Minibinder variants against a Myxococcia GGDEF domain-containing protein

The target was a GGDEF domain-containing protein from Myxococcia, and the sequence used may represent a single domain of it. Its binding site combined helical and strand surfaces, with nonpolar side chains lying among positively charged ones.

Target sequence: MIDSKPDSVADSDPRRLRALLLRANELAAEHRLHSVVVGMSGFPGDRLFPEFVDYVGSALRIDDAIFRMTRERAVLLLTDVDLDSARAVMERVRGDFCDRFPTARDPAIGLGYFEVDPEFGEVALKQVLPGIFEASAQAH

Starting minibinder, 85 residues: MSKKEKEELRKRAYEELKEDYPEEAEALKNFSNKELEELIKYAKELFKKFGLDFENIDDFFVILSLFALFPDEAHEIIKKVKKSN

The predicted pose of the binder on its target:
Amino acid sequence: MIDSKPDSVADSDPRRLRALLLRANELAAEHRLHSVVVGMSGFPGDRLFPEFVDYVGSALRIDDAIFRMTRERAVLLLTDVDLDSARAVMERVRGDFCDRFPTARDPAIGLGYFEVDPEFGEVALKQVLPGIFEASAQAH
Amino acid sequence: MSKKEKEELRKRAYEELKEDYPEEAEALKNFSNKELEELIKYAKELFKKFGLDFENIDDFFVILSLFALFPDEAHEIIKKVKKSN
């Protein structure tokens, strides 16, 4: 991911966010799989948040997806996990990040979660987006 | 935005949207500069309601985002802008 700065449409193309949700809905409808959409937030001007998003991207499984919306906001799809598992994954990734970046011992990174559950039918962006960026409820 | 920049924006939007949203792309091609500014304003207002703050994204990608994320609202906003003008 070596692009020029500032962020370009190729790096933050909103069609990728729609595709992420479409994939979650397809996994639920066609394969009865749970997925979790994770909203990741940093504070304005946060220099650590972009490093965290890069680290998350390097740790993803092949079926997971990440979309960088802005410098301070990103969206992650974790496939074939329920809500509890997604929280555990993110806790492990945050811990690993802190271990490898000693200056990051207590990052103020907001995490919000929305589970796409096969039992509850197709979900729309209007349902997902408000819940995943309420960082105060999810911040450490 | 200059008159030339708005003309280029209409052309880019038309080319990007014509395959998936032919009626809306045709409408956008014929927007006045005022109508184009209103569309962008309404799109940004909608984005903020859903926590999508695209402050530093240019107007072409505001339009692209509107159709990619909120296609039904894009249709309604275009109707609203044309009706107001």

All structures and changes in binding described here came from computation, and none was measured. Each mutant was built on the current lead, meaning the best design up to that point, and compared with it.

In the starting design, binder helix 4 lay against target V9, P14, R15, L17 and L125. Binder E16 formed a salt bridge with target R15, and binder Y21 a hydrogen bond with target R18. Binder F50, F70 and E73 gathered around target K126, while binder L52 rested on target M69.

F50K, in binder helix 3, was expected to reduce affinity, and the starting design remained the current lead. The phenylalanine had covered target K126, L129 and P130, whereas the lysine mutant could not be placed reliably on the target. Lysine probably gave up nonpolar contact while bringing a like charge close to target K126.

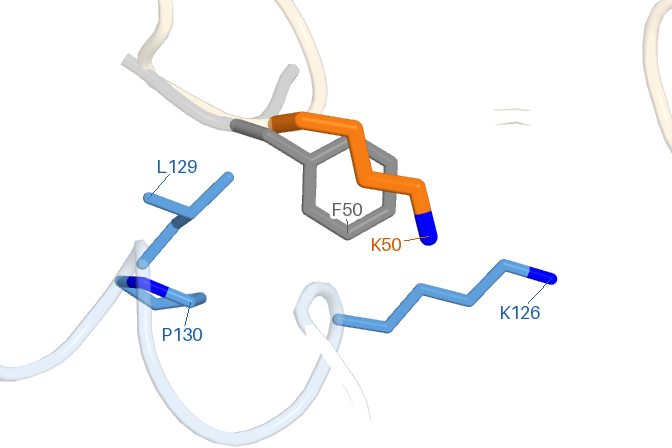
Binder F50K is overlaid on the earlier pose beside target K126, L129 and P130, with the old side chain gray, the new one orange and target residues blue. Throughout, dashed lines are the polar contacts of just the one model drawn; the text follows the consensus of the predictions, so the two can differ.

With A68F, in binder helix 4, the modelled interface improved. Alanine had touched target P14 and R15 and made a backbone hydrogen bond to R18, and phenylalanine kept only the R15 contact. Elsewhere, binder F54 and F61 reached target M69 and binder I57 reached target T70, although F61 left target V9. The benefit may have come partly from this closer seating against the strands. A68F was carried forward.

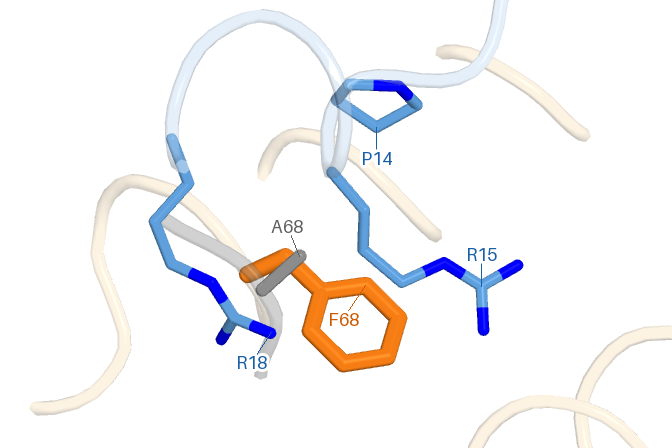
Binder A68F is shown with target P14, R15 and R18.

F61E, also in binder helix 4, made the modelled interface deteriorate and was dropped. The ring had sat among target S12, P14, F67 and M69, but glutamate only grazed target V9, A10 and S12. Binder I57 lost target T70, while binder F68 gained target P14. A carboxylate was probably a poor match for this largely nonpolar patch.

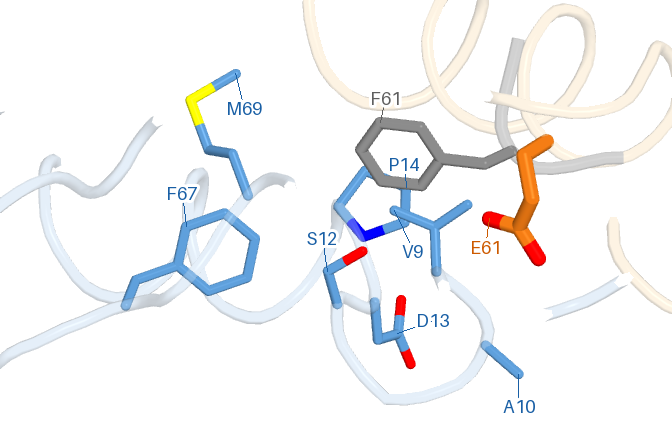
Binder F61E is shown with target V9, S12, P14, F67, M69 and their neighbours.

D20E, in binder helix 1, was expected to enhance affinity and joined A68F in the current lead. Aspartate had made no lasting contact with the target, whereas glutamate formed a salt bridge with target R18. Both carry the same charge, so the extra methylene group presumably supplied the reach needed to meet the arginine.

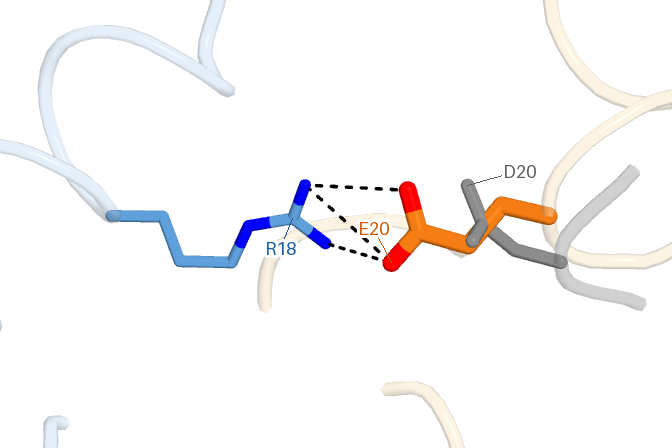
Binder D20E is shown beside target R18.

For L64F+F68E, both in binder helix 4, the modelled interface deteriorated sharply, and neither mutation was kept. Binder L64 had rested on target P14 and binder F68 on target R15, and the mutant had no dependable binding arrangement. Crowding at the proline or replacing a ring with a charge could have been responsible, but the two effects were not separated.

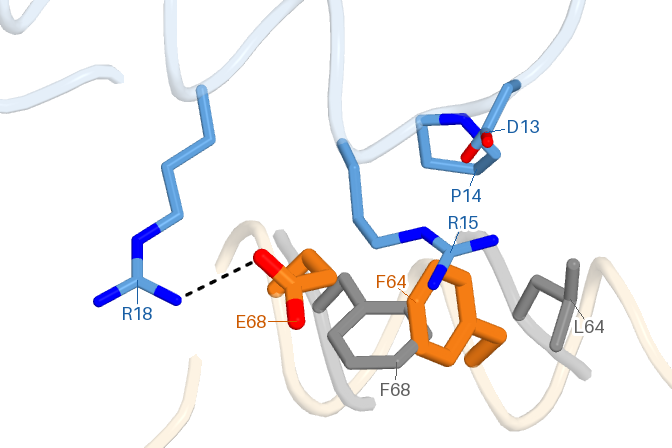
Binder L64F+F68E is shown with target D13, P14, R15 and R18.

E20V, in binder helix 1, was expected to reduce affinity greatly, so glutamate stayed. The salt bridge with target R18 disappeared, and valine found no stable contact in its place. A short, uncharged side chain cannot pair with arginine, which probably explained the loss.

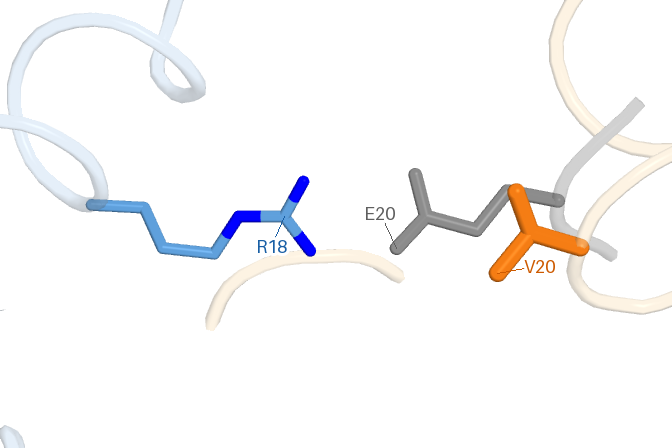
Binder E20V is shown beside target R18.

F61E+F68G, in binder helix 4, brought a large deterioration in the modelled interface and was discarded. In the current lead these rings had touched target S12 and R15, respectively, and without them the binder's placement was uncertain. F61E had already been unfavorable alone. Glycine may have added to the cost by removing a side chain and loosening the helix.

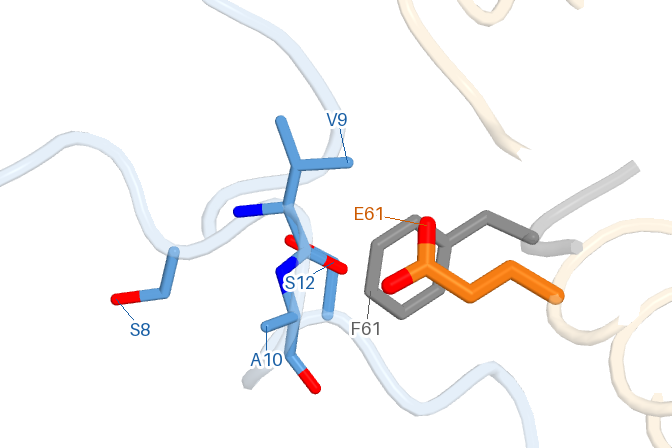
The binder's F61E mutation is shown with target S8, V9, A10 and S12.

S65F+F68Q, in the same helix, was expected to reduce affinity substantially and was not adopted. Binder F65 kept the serine's contact with target P14 and added target F67. Binder Q68 retained target R15 and added contact with P14 and a hydrogen bond to R18. However, binder L69 came away from target P14. The bulk at position 65 might have disturbed nearby packing, though neither mutation could be blamed alone.

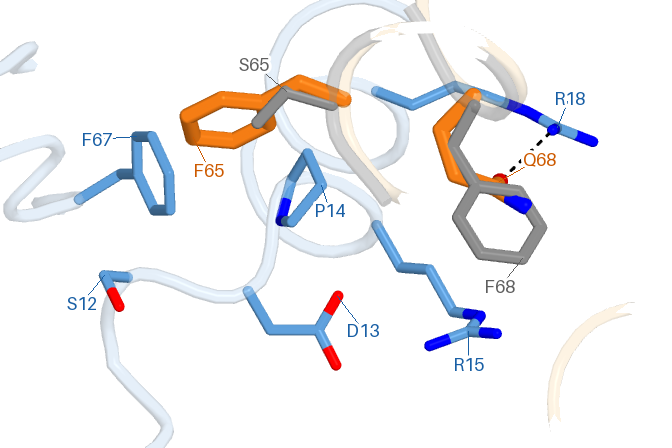
Binder S65F+F68Q is shown with target S12, D13, P14, R15, R18 and F67.

F54L+E73D, in a binder loop and helix 5 respectively, improved the modelled interface, and both mutations entered the current lead. Binder F54 had lain against target M69 and T70, while leucine only brushed T70. Binder D73 preserved the salt bridge with target K126 without the glutamate's additional packing. Meanwhile, binder F47 gained target M69 and binder L52 gained target R73. A smaller loop residue may have let its neighbours settle onto the strands, but the contribution of each mutation remained unknown.

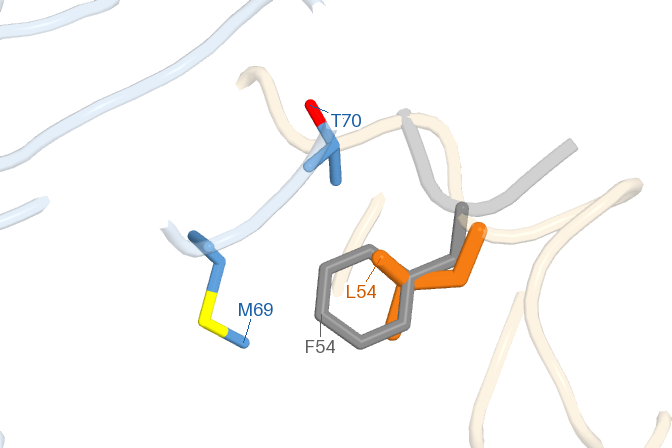
The binder's F54L mutation is shown with target M69 and T70.

F68I, in binder helix 4, left expected affinity about the same, and phenylalanine was retained. Isoleucine touched target P14 and R18 as well as the ring's partner, R15. Hydrogen bonds also appeared between binder E16 and target R15, through backbone, and between binder Y21 and target R18. These additions brought no clear benefit, but the result suggested that position 68 did not require an aromatic ring.

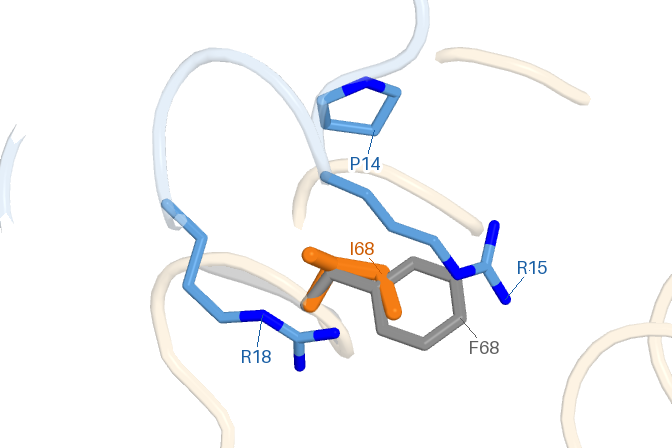
Binder F68I is shown with target P14, R15 and R18.

With E20A, in binder helix 1, the modelled interface deteriorated markedly, and the current lead stood. Alanine lost the salt bridge to target R18 and made no persistent contact of its own. Because alanine suits helices well, the missing charge pair was a likelier cause than a weakened helix.

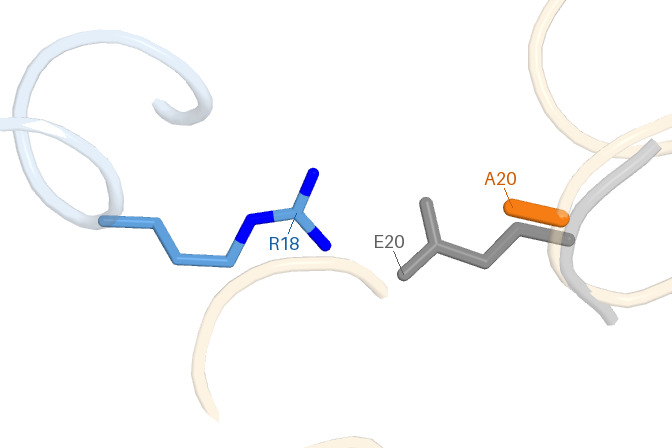
Binder E20A is shown beside target R18.

F68Y, in binder helix 4, made no appreciable difference to the quality of the modelled interface and was not carried forward. Tyrosine stayed on target R15 and also met P14, while binder L54 picked up target M69. The added hydroxyl seemed to be tolerated, perhaps because the ring still lay against the arginine.

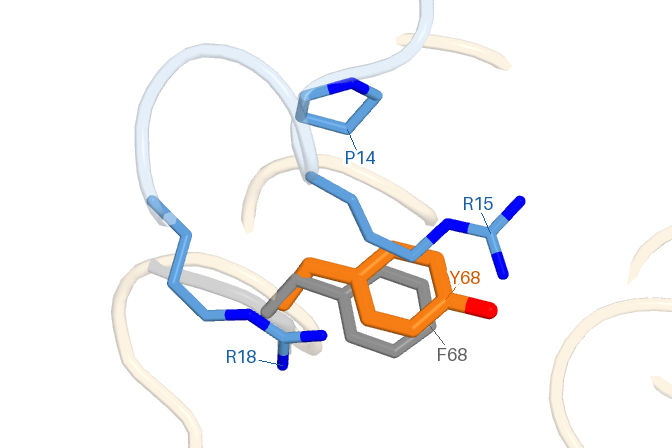
Binder F68Y is shown with target P14, R15 and R18.

For F61Q+S65V, in binder helix 4, expected affinity was essentially unchanged, so the current lead stayed. Glutamine exchanged the ring's contacts with target S12, P14, F67 and M69 for a hydrogen bond to the S12 backbone. Valine, like serine, sat on target P14. Binder L52 gained target L129 but lost target R73, and binder F47 lost target M69. The hydrogen bond or the more hydrophobic valine may have offset the missing ring.

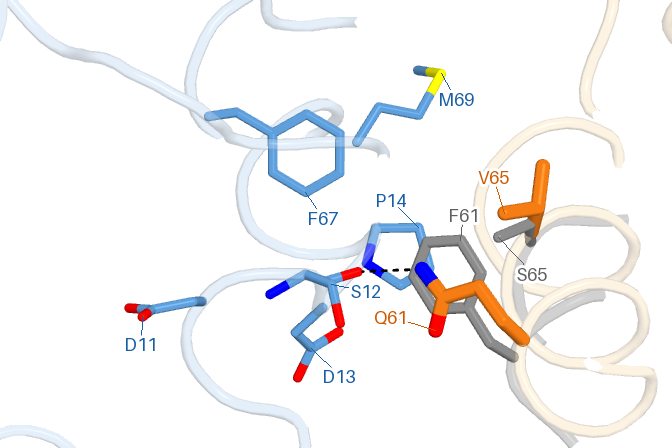
Binder F61Q+S65V is shown with target D11, S12, D13, P14, F67 and M69.

F68Q alone, in binder helix 4, was expected to reduce affinity and was set aside. Glutamine kept contact with target R15, added P14 and hydrogen-bonded to R18, and binder L54 gained target M69. The contacts did not explain the decline. Comparison with phenylalanine, isoleucine and tyrosine suggested that a sizeable nonpolar surface mattered more here than a hydrogen bond.

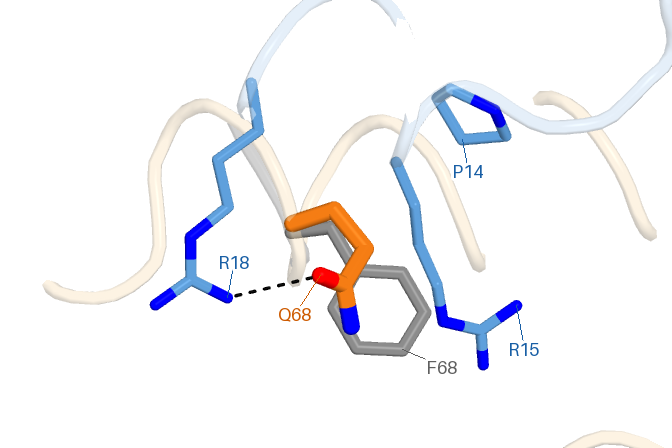
Binder F68Q is shown with target P14, R15 and R18.

F47Y+F70K, in binder helix 3 and the loop after helix 4, caused the modelled interface to deteriorate severely and was rejected. Binder F47 had touched target M69, and binder F70 had covered target L125, K126 and L129. No trustworthy placement emerged for the mutant. A lysine facing leucines and another lysine was a plausible cause, although the new hydroxyl at binder position 47 could also have contributed.

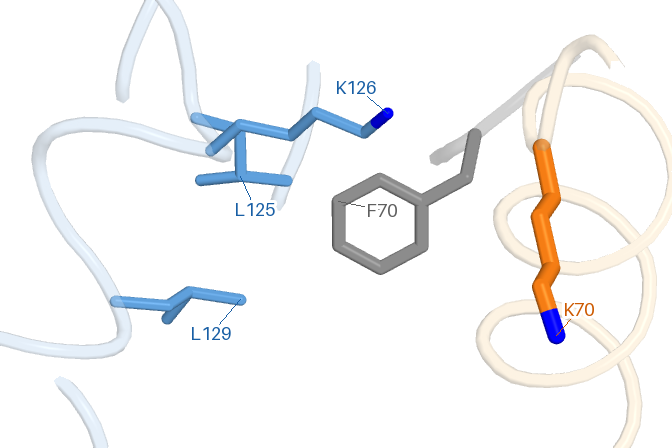
The binder's F70K mutation is overlaid on the earlier pose beside target L125, K126 and L129.

E20Q, in binder helix 1, was expected to reduce affinity by a wide margin and was not kept. Glutamine still reached target R18, but with a hydrogen bond in place of the salt bridge. Since it is nearly the size of glutamate, this pointed to the importance of charge. Together with aspartate, valine and alanine, it suggested that the position needed both length and a carboxylate.

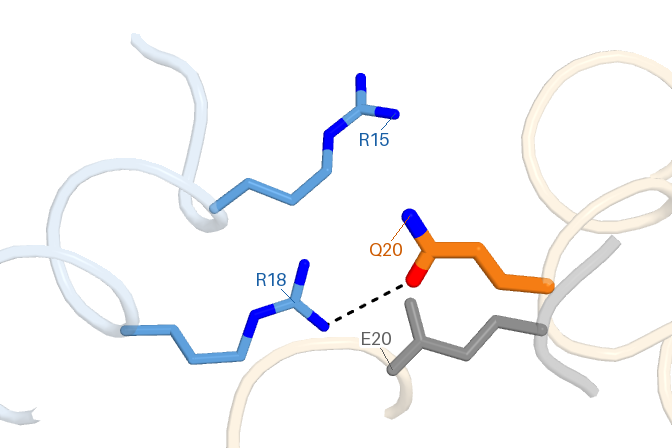
Binder E20Q is shown with target R15 and R18.

With G51Q+L54N, in the binder loop after helix 3, the modelled interface deteriorated greatly, and the current lead was retained. Binder Q51 kept the backbone hydrogen bond to target R73 and added a bond to the backbone of target F133. Binder N54 lost the leucine's faint contact with target T70. The binder also shifted, separating its F47 from target M69 and its L52 from target R73. Losing a flexible glycine or a nonpolar leucine may have reshaped the loop.

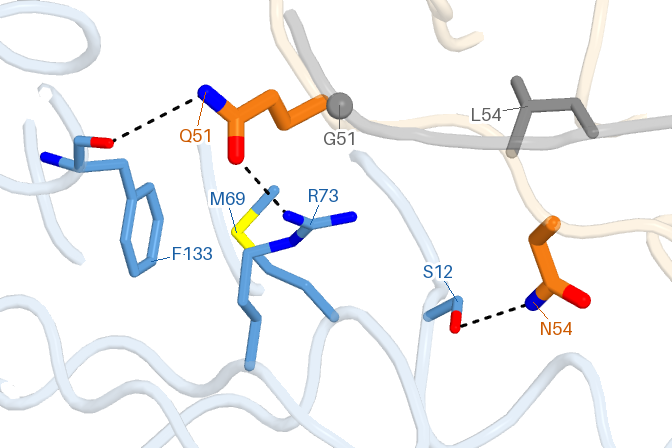
Binder G51Q+L54N is shown with target S12, M69, R73 and F133, with the earlier binder overlaid on the new pose.

F68W+L69Y, in binder helix 4, was expected to reduce affinity steeply and was not adopted. Tryptophan spread from target R15 onto P14 and R18. Binder L69 had nestled among target P14, L17, R18 and L125, and tyrosine exchanged R18 for target M69. The binder moved, and its F61 gained target D13, but its F47, I57 and S65 lost target M69, T70 and P14, respectively. One or both larger rings were probably too bulky for the earlier seating.

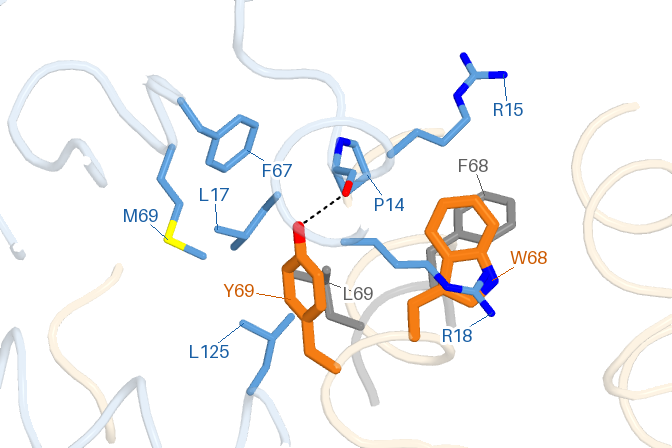
Binder F68W+L69Y is shown with target P14, R15, L17, R18, F67, M69 and L125.

The best design of the series was D20E+F54L+A68F+E73D. Its modelled interface was greatly improved over that of the starting design and was predicted with confidence.

Final sequence: MSKKEKEELRKRAYEELKEEYPEEAEALKNFSNKELEELIKYAKELFKKFGLDLENIDDFFVILSLFFLFPDDAHEIIKKVKKSN

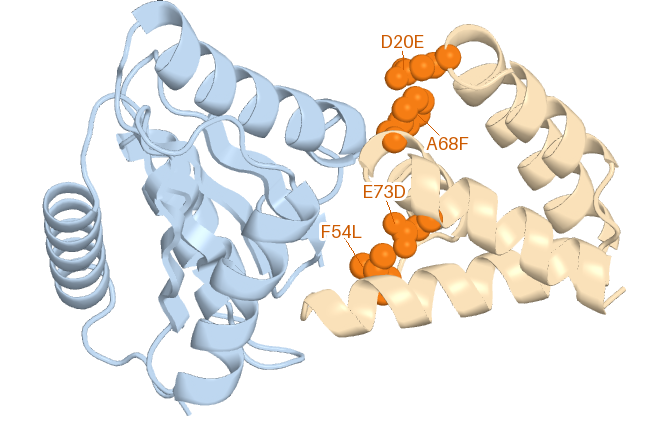
The whole final complex is shown with the target pale blue, the binder pale orange and the side chains that differ from the start as orange spheres.

Overall, the predictions favored a binder that paired acidic side chains with the target's basic ones around a nonpolar contact surface. The clearest preference was for glutamate at binder position 20, opposite target R18, where every shorter or neutral alternative did worse. Binder E16 and D73 supplied further salt bridges to target R15 and K126.

On binder helix 4, the predictions favored a sizeable hydrophobic residue at position 68 against target R15, with phenylalanine, isoleucine and tyrosine about equal. Binder F61, L64, S65 and L69 surrounded target P14, and glutamine at 61 was tolerated alongside valine at 65. Binder F50 and F70 covered the surface around target K126 and L129, while binder F47, G51, L52 and I57 met the strands at target M69, T70 and R73. Leucine at binder position 54 was favored together with D73.

The predictions argued against lysine at binder position 50, glutamate at 61, and alanine or glutamine at 68. On the less specific evidence of paired mutations, they also discouraged large rings at binder positions 64, 65 and 69, lysine at 70, and polar replacements at 51 and 54. Added contacts were not enough to raise expected affinity when the existing nonpolar packing was disturbed.